# Mutating an antibody Fv at its interface with HPr

The target is the bacterial phosphocarrier protein HPr.

Target sequence: MAMAQREIELKNPSGLHARPASLFVAEANKFQSEIFLEAKGKRINAKSILGLLSLAIGQGTVIKIEAEGEDAEQAVTALCDLVASGFGE

Starting Fv, numbered sequentially along each chain: VH: QVQLVQSGAEVKKPGASVKVSCKAFGYTFTGYYMHWVRQAPGQGLEWVGWIYPGSGTAKYAQKFQGRVTMTRDTSISTAYMELSRLRSDDTAVYYCARVPLLFYLDVDNVWGQGTMVTVSS VL: DIQMTQSPSSVSASVGDRVTIACRASQDFSLLLNWYQQRPGKAPQLLIYAASNLGSGVPSRFSGSGSGTDFTLTINSLQPEDFATYYCQQELVDSSTFGGGTKLEIK

Backbone model:
């Protein structure tokens, strides 16, 4: 089973709230892989908007993105690119 | 022009299956979520699920889990929704739609013309 | 499960009136809430996305507001073409729920 992971810092003002959270979850759902986000000592399903919002991830938080599945590397790359883009903020 | 064209009306007996098609024109089919929404006669709108044609990933409303399958053929830009073990309360117009997902500012909504599926003894 | 409660279920109004339609979500999701207009025999058309943004080509007499669990659609100076059924929709990425609809009829 293919696995990929990468850490990245949220630099945009909203972090992963509201629109950034929605964009992140929508991007994750494009992939077949299981995708998880780790932050603040918790690990949640990155395809779940409720799980993501429960972490209240703000600007400056380092998150770890993990994916398991055939498209795992593509998924991690796409999500990190999205975070690096700043969500249009 | 962006357009979604659906297959024609279907009449089915209870217990049968139906497969509705939705052909996309005028945009990159694989780059956008495609939703399926139904409406029983005289009733409101009900979300059935979505497919992302680029990967084939799909998500279904809980009510339809185990009875609905959404697929696509990217070579002909066509999405499909198959509903099995039909009941009379599945009688509805079924729409495919490319609608805003979240905060997409420049994406216009596009709806297919609808496909009437009638389930009767 | 998300429940969407729309009120009123129907309203009679005259051309020129201001009409407000309410939508309440069973849970606080500060995410996409959309409004659709559906004329008889037609597919729905997007009016408002993300609570307050006008869809393409939508007249400015339509507006949306709200946050948390409580949202409103307002039509200022009602026009003859506005007599239709209106639906709210809570769109989460992993699920979607429509309100029951509000039928707007000419008085």
């Amino acid at each position: 089973m293919a696995m990929a992971q990468r850490e990245i810092e949220l630099k945009n003002p909203s972090g992963l709230h509201a629109r950034p959270a929605s964009l992140f979850v929508a991007e994750a759902n494009k992939f077949q892989s299981e995708i998880f986000l780790e932050a603040k000592g918790k690990r949640i399903n990155a395809k779940s908007i409720l799980g993501l919002l429960s972490l209240a991830i703000g600007q400056g938080t380092v998150i770890k993105i993990e994916a398991e599945g055939e498209d795992a590397e593509q998924a991690v790359t796409a999500l990190c690119d999205l975070v690096a883009s700043g969500f249009g903020e | 022009q962006v357009q979604l064209v659906q297959s024609g009306a279907e009449v089915k007996k209870p217990g049968a299956s139906v497969k509705v098609s939705c052909k996309a024109f005028g945009y990159t089919f694989t780059g956008y979520y495609m939703h399926w929404v139904r409406q029983a006669p005289g009733q409101g709108l009900e979300w059935v699920g979505w497919i992302y044609p680029g990967s084939g990933t799909a998500k279904y409303a809980q009510k339809f889990q185990g009875r609905v399958t959404m697929t696509r053929d990217t070579s002909i830009s066509t999405a499909y929704m198959e509903l099995s073990r039909l009941r009379s309360d599945d009688t509805a117009v079924y729409y495919c739609a490319r609608v805003p997902l979240l905060f997409y500012l420049d994406v216009d909504n596009v709806w297919g013309q609808g496909t009437m599926v009638t389930v009767s003894s | 499960d998300i429940q969407m409660t729309q009120s009123p279920s129907s309203v009679s109004a005259s051309v020129g009136d201001r009409v407000t339609i309410a939508c309440r979500a069973s849970q606080d999701f500060s995410l996409l809430l959309n409004w659709y207009q559906q004329r008889p025999g037609k597919a729905p058309q997007l009016l408002i996305y993300a609570a307050s943004n006008l869809g393409s080509g939508v007249p400015s007499r339509f507006s949306g507001s709200g946050s948390g669990t409580d949202f409103t659609l307002t039509i200022n100076s009602l026009q003859p073409e506005d007599f239709a059924t209106y639906y709210c929709q809570q769109e989460l990425v992993d699920s979607s729920t429509f309100g029951g609809g509000t039928k707007l009829e000419i008085k």

All structures and binding effects described here are computed predictions, not measurements.

## Light-chain CDR1

The first round changes light-chain Phe29 to Ile, and the predicted verdict is sharply reduced binding. In the starting design, Phe29 rests against target Leu50. With Ile, the Fv cannot be placed reliably on HPr, so there are no new contacts to explain the drop. The starting design remains the baseline, the best design so far, on which each mutation is made.

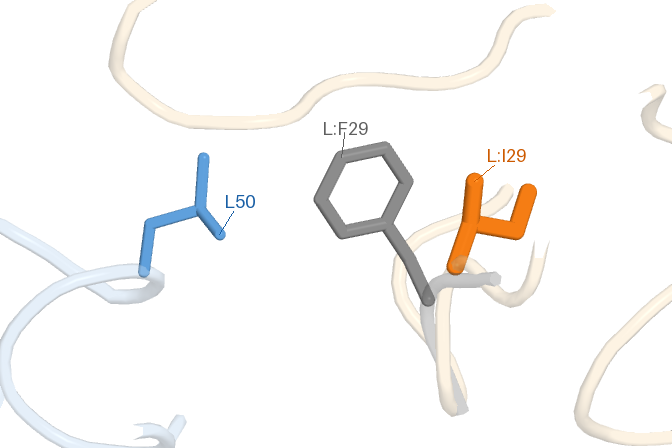
Light-chain Phe29 to Ile beside target Leu50, with the old side chain gray, the new one orange and the target blue. Each close-up shows one of several predicted models, with close polar atoms joined by dashes; the discussion ignores those that don't recur across predictions.

## Heavy-chain CDR1 and CDR2

Next to the baseline, the heavy-chain Tyr33 to Leu variant is predicted to bind far worse. Tyr33 hydrogen-bonds to the backbone of target Ala26 and lies against target Lys30, while the Leu variant yields no dependable complex. Leucine lacks the ring, the hydroxyl and the reach of tyrosine, and this round cannot tell which matters. Tyr33 stays.

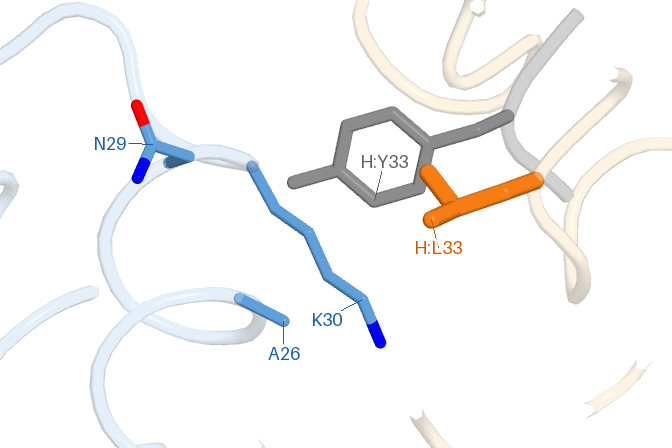
Heavy-chain Tyr33 to Leu, with target Ala26, Asn29 and Lys30.

When heavy-chain Thr57 to Glu is introduced, predicted binding declines steeply. Thr57 hydrogen-bonds to the backbone of target Asn29 and touches target Gln32. The variant's placement is too uncertain to read, but a longer, charged side chain may fit poorly so near the target backbone. The mutation is dropped.

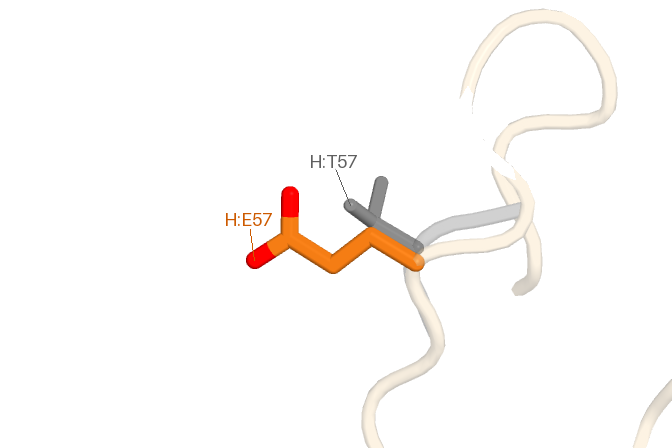
Heavy-chain Thr57 to Glu, with the old binder overlaid on the new pose and no target residue near enough to draw.

## Light-chain CDR3 and CDR1

With light-chain Glu91 to Asn, the Fv is predicted to hold HPr more firmly. Neither side chain makes a lasting target contact, and the gains appear on the other chain. Heavy-chain Tyr33 adds packing against target Asn29 and a hydrogen bond to the target Lys30 backbone, while heavy-chain Phe103 reaches target Ala18. Removing a charge may let the neighbouring loops settle differently. Asn91 joins the baseline.

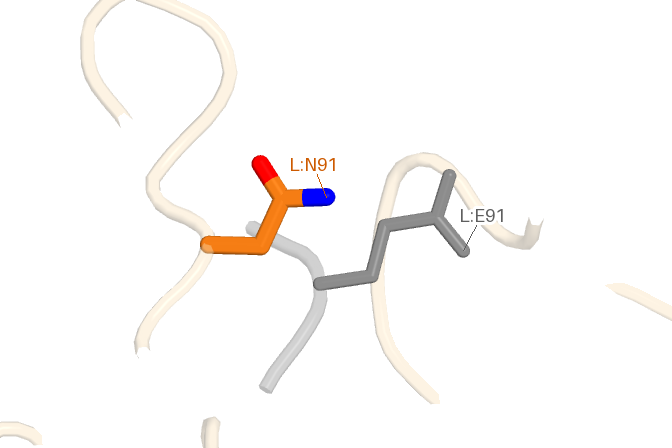
Light-chain Glu91 to Asn, with no target residue near enough to draw.

Light-chain Phe29 to Ile is now tried on this baseline, and predicted binding is stronger. Ile29 only grazes target Leu50, where Phe packed against it. However, heavy-chain Phe103 trades packing on target Ser22 for the hydrophobic target residues Ile49 and Leu53, and heavy-chain Thr57 meets target Lys30.

The smaller side chain may permit a better seating of the heavy chain. Only light-chain Asn91 separates this variant from that of the first round, so a mutation's predicted effect can reverse with its background. Ile29 is carried forward.

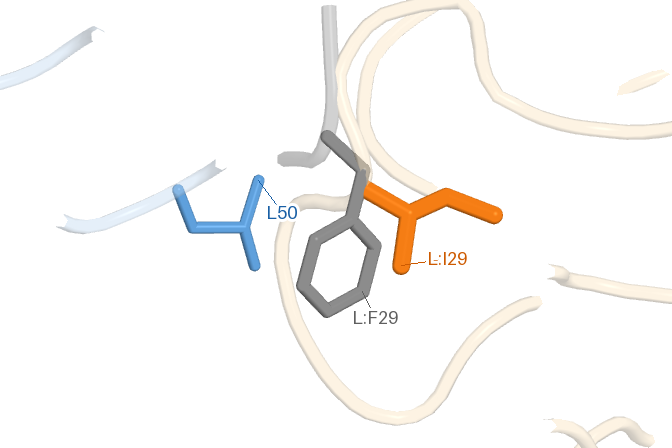
Light-chain Phe29 to Ile, with target Leu50.

## Heavy-chain CDR2 and CDR3

The computed verdict on heavy-chain Thr57 to Val is improved binding. In the current baseline, Thr57 hydrogen-bonds to the target Lys30 backbone and contacts target Lys30 and Gln32. Val gives up that bond, keeps the packing and extends it to target Phe31, while heavy-chain Tyr104 loses touch with target Ser22.

Valine is shaped like threonine, with a methyl in place of the hydroxyl. Together with the Glu result, this suggests that compact packing matters more here than polarity. Val57 enters the baseline.

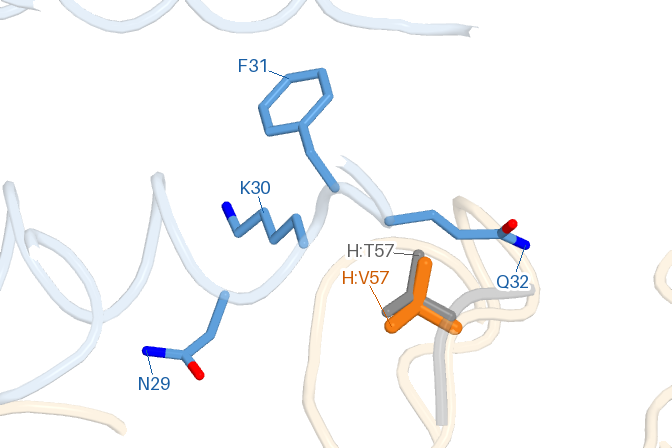
Heavy-chain Thr57 to Val, with target Asn29, Lys30, Phe31 and Gln32.

Compared with the baseline, the heavy-chain Phe103 to Ser variant is expected to bind worse. Phe103 nestles against target Ala18, Ile49 and Leu53, and its backbone hydrogen-bonds to target Ser22. Ser103 sustains none of these contacts, probably because a small polar side chain cannot cover that hydrophobic patch. Phe103 is retained.

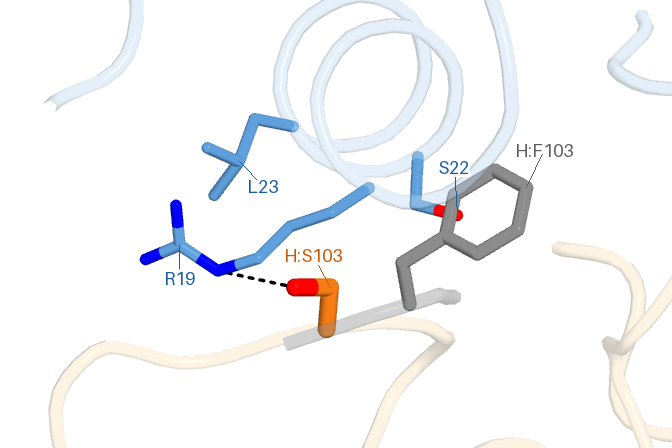
Heavy-chain Phe103 to Ser, with the old binder overlaid on the new pose, near target Arg19, Ser22 and Leu23.

## Around target Ile49 and Leu50

When light-chain Ile29 is changed to Val, modelled binding holds about steady. Both residues merely brush target Leu50, so there seems to be little to lose by trimming a carbon. The baseline keeps Ile29.

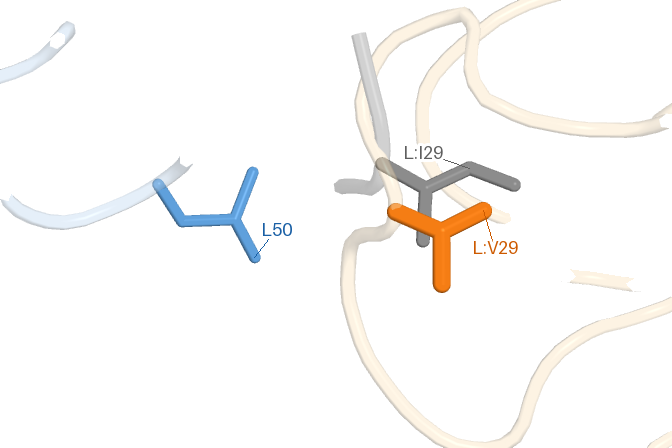
Light-chain Ile29 to Val, with target Leu50.

With heavy-chain Leu102 to Val, the Fv is predicted to hold the target about as firmly. Leu102 touches target Ser22, Val25 and Ile49, whereas the shorter Val reaches only Ser22. Heavy-chain Phe103 also loses its backbone hydrogen bond to that serine.

Gains elsewhere may compensate: heavy-chain Tyr33 packs against target Ala26 and bonds to the target Lys30 backbone, and light-chain Leu32 meets target Leu50. With no net advantage, the mutation is set aside.

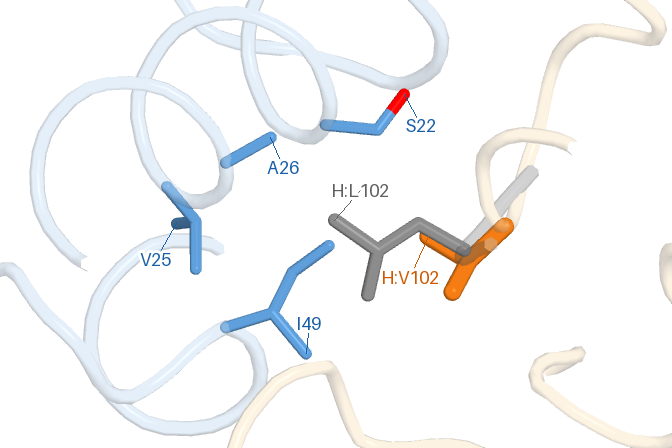
Heavy-chain Leu102 to Val, with target Ser22, Val25, Ala26 and Ile49.

## Along the target helix from Arg19 to Lys30

Predicted binding after heavy-chain Trp50 to Tyr is weaker. The broad indole of Trp50 lies against target Asn29, which the smaller Tyr ring only skims. Being aromatic is apparently not enough here, and Trp50 stays.

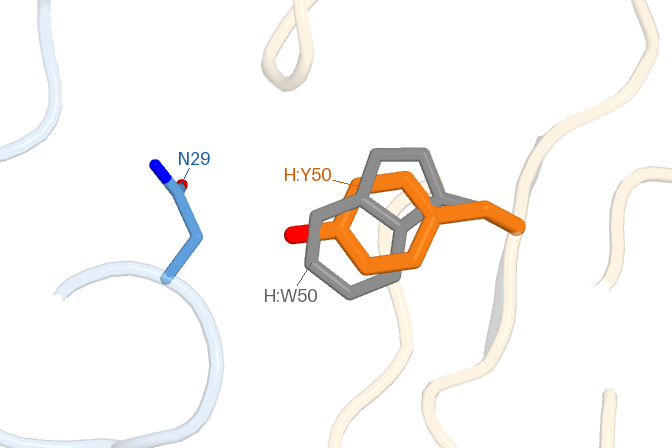
Heavy-chain Trp50 to Tyr, with target Asn29.

The verdict on heavy-chain Leu105 to Gly is essentially unchanged predicted binding. Leu105 contacts target Ser22 and Leu23, while Gly, having no side chain, makes no persistent contact. Heavy-chain Tyr33 gains packing against target Ala26. Either this offsets the loss or Leu105 contributes little despite touching HPr. The baseline keeps Leu105.

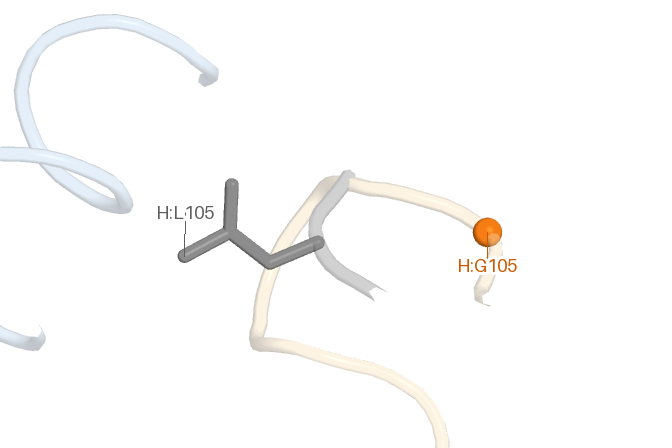
Heavy-chain Leu105 to Gly, with the old binder overlaid on the new pose and no target residue near enough to draw.

Next to the baseline, the heavy-chain Trp50 to Leu variant is computed to bind worse. Leu loses the contact that Trp makes with target Asn29. New hydrogen bonds form, from heavy-chain Tyr33 to the backbone of target Asn29 and Lys30 and from heavy-chain Lys59 to target Asn29, but they do not appear to make up the loss. Both replacements thus point to the value of the large indole surface, and Trp50 is kept.

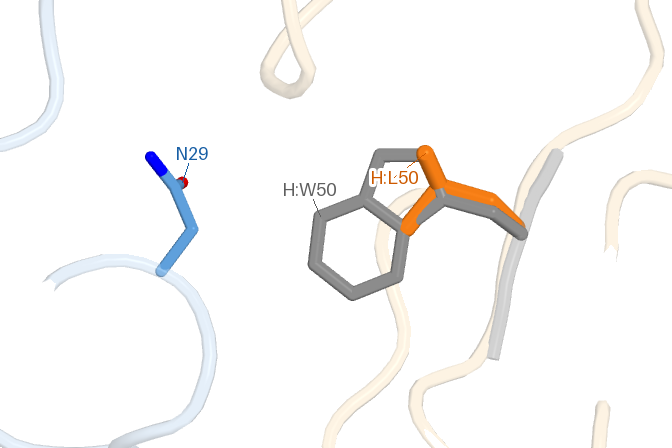
Heavy-chain Trp50 to Leu, with target Asn29.

When heavy-chain Tyr33 to Phe is introduced, predicted binding stays roughly level. Without the hydroxyl, the hydrogen bond to the target Ala26 backbone disappears. The ring packs against that alanine instead and still meets target Asn29 and Lys30, while heavy-chain Tyr104 picks up target Ser22. Set beside the large loss with Leu, tested on an earlier baseline, this suggests that the ring matters more than the hydroxyl. Tyr33 remains.

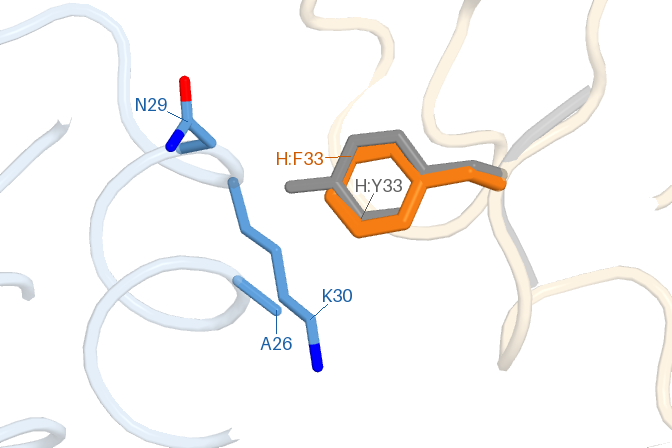
Heavy-chain Tyr33 to Phe, with target Ala26, Asn29 and Lys30.

With heavy-chain Tyr104 to Trp, the modelled grip on HPr is about as firm as before. Tyr104 leans on target Arg19, and Trp leans on neighbouring target Ala18 instead. The exchange seems even, and the mutation is not adopted.

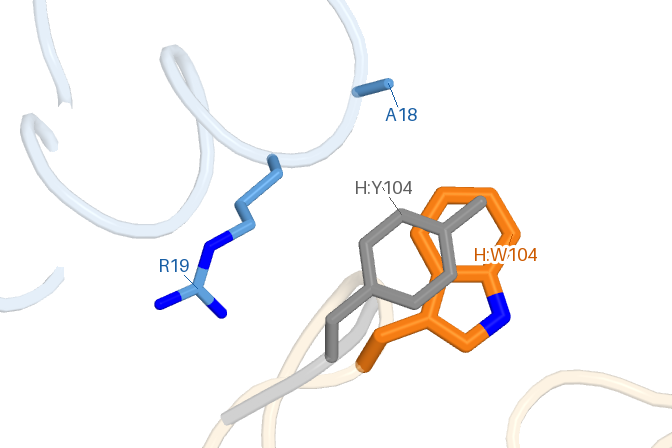
Heavy-chain Tyr104 to Trp, with target Ala18 and Arg19.

## Light-chain CDR3

Binding after light-chain Leu92 to Tyr is predicted to be much weaker. Leu92 sits against target Ile49 and Leu50, a match of aliphatic side chains. No trustworthy arrangement emerges for the Tyr variant, so the cause is uncertain, though a long, rigid ring with a polar tip may not fit that surface. Leu92 stays.

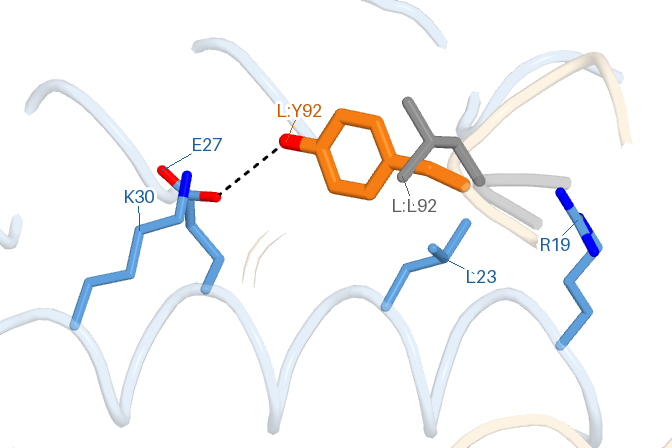
Light-chain Leu92 to Tyr, with the old binder overlaid on the new pose, near target Arg19, Leu23, Glu27 and Lys30.

## What HPr wants from a binder

The best design combines light-chain Glu91 to Asn, light-chain Phe29 to Ile and heavy-chain Thr57 to Val. It is predicted to bind far better than the starting Fv, and its interface is modelled with confidence.

Final Fv: VH: QVQLVQSGAEVKKPGASVKVSCKAFGYTFTGYYMHWVRQAPGQGLEWVGWIYPGSGVAKYAQKFQGRVTMTRDTSISTAYMELSRLRSDDTAVYYCARVPLLFYLDVDNVWGQGTMVTVSS VL: DIQMTQSPSSVSASVGDRVTIACRASQDISLLLNWYQQRPGKAPQLLIYAASNLGSGVPSRFSGSGSGTDFTLTINSLQPEDFATYYCQQNLVDSSTFGGGTKLEIK

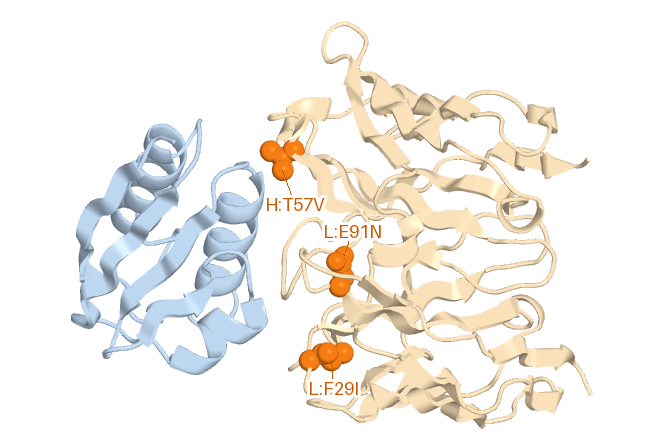
The whole final complex, with HPr pale blue, the Fv pale orange and the side chains that differ from the start as orange spheres.

Around target Ala26, Asn29 and Lys30, the predictions favor broad aromatic side chains: Tyr or Phe at heavy-chain 33 and Trp at heavy-chain 50. Beside them, target Lys30 to Gln32 suits a compact, nonpolar Val at heavy-chain 57. Heavy-chain Tyr52 and Ser55 and light-chain Val93 also contact this region but are untested.

On the hydrophobic surface formed by target Ala18, Ile49, Leu50 and Leu53, the predictions favor Phe at heavy-chain 103 and Leu at light-chain 92. They also prefer Asn to Glu at light-chain 91 and, once that Asn is present, Ile or Val to Phe at light-chain 29. Heavy-chain 102, 104 and 105 each tolerate the one replacement tried.

The mutations to avoid, on these predictions, are those that shrink heavy-chain Trp50, remove the ring at heavy-chain 33 or 103, place Glu at heavy-chain 57, or put Tyr at light-chain 92.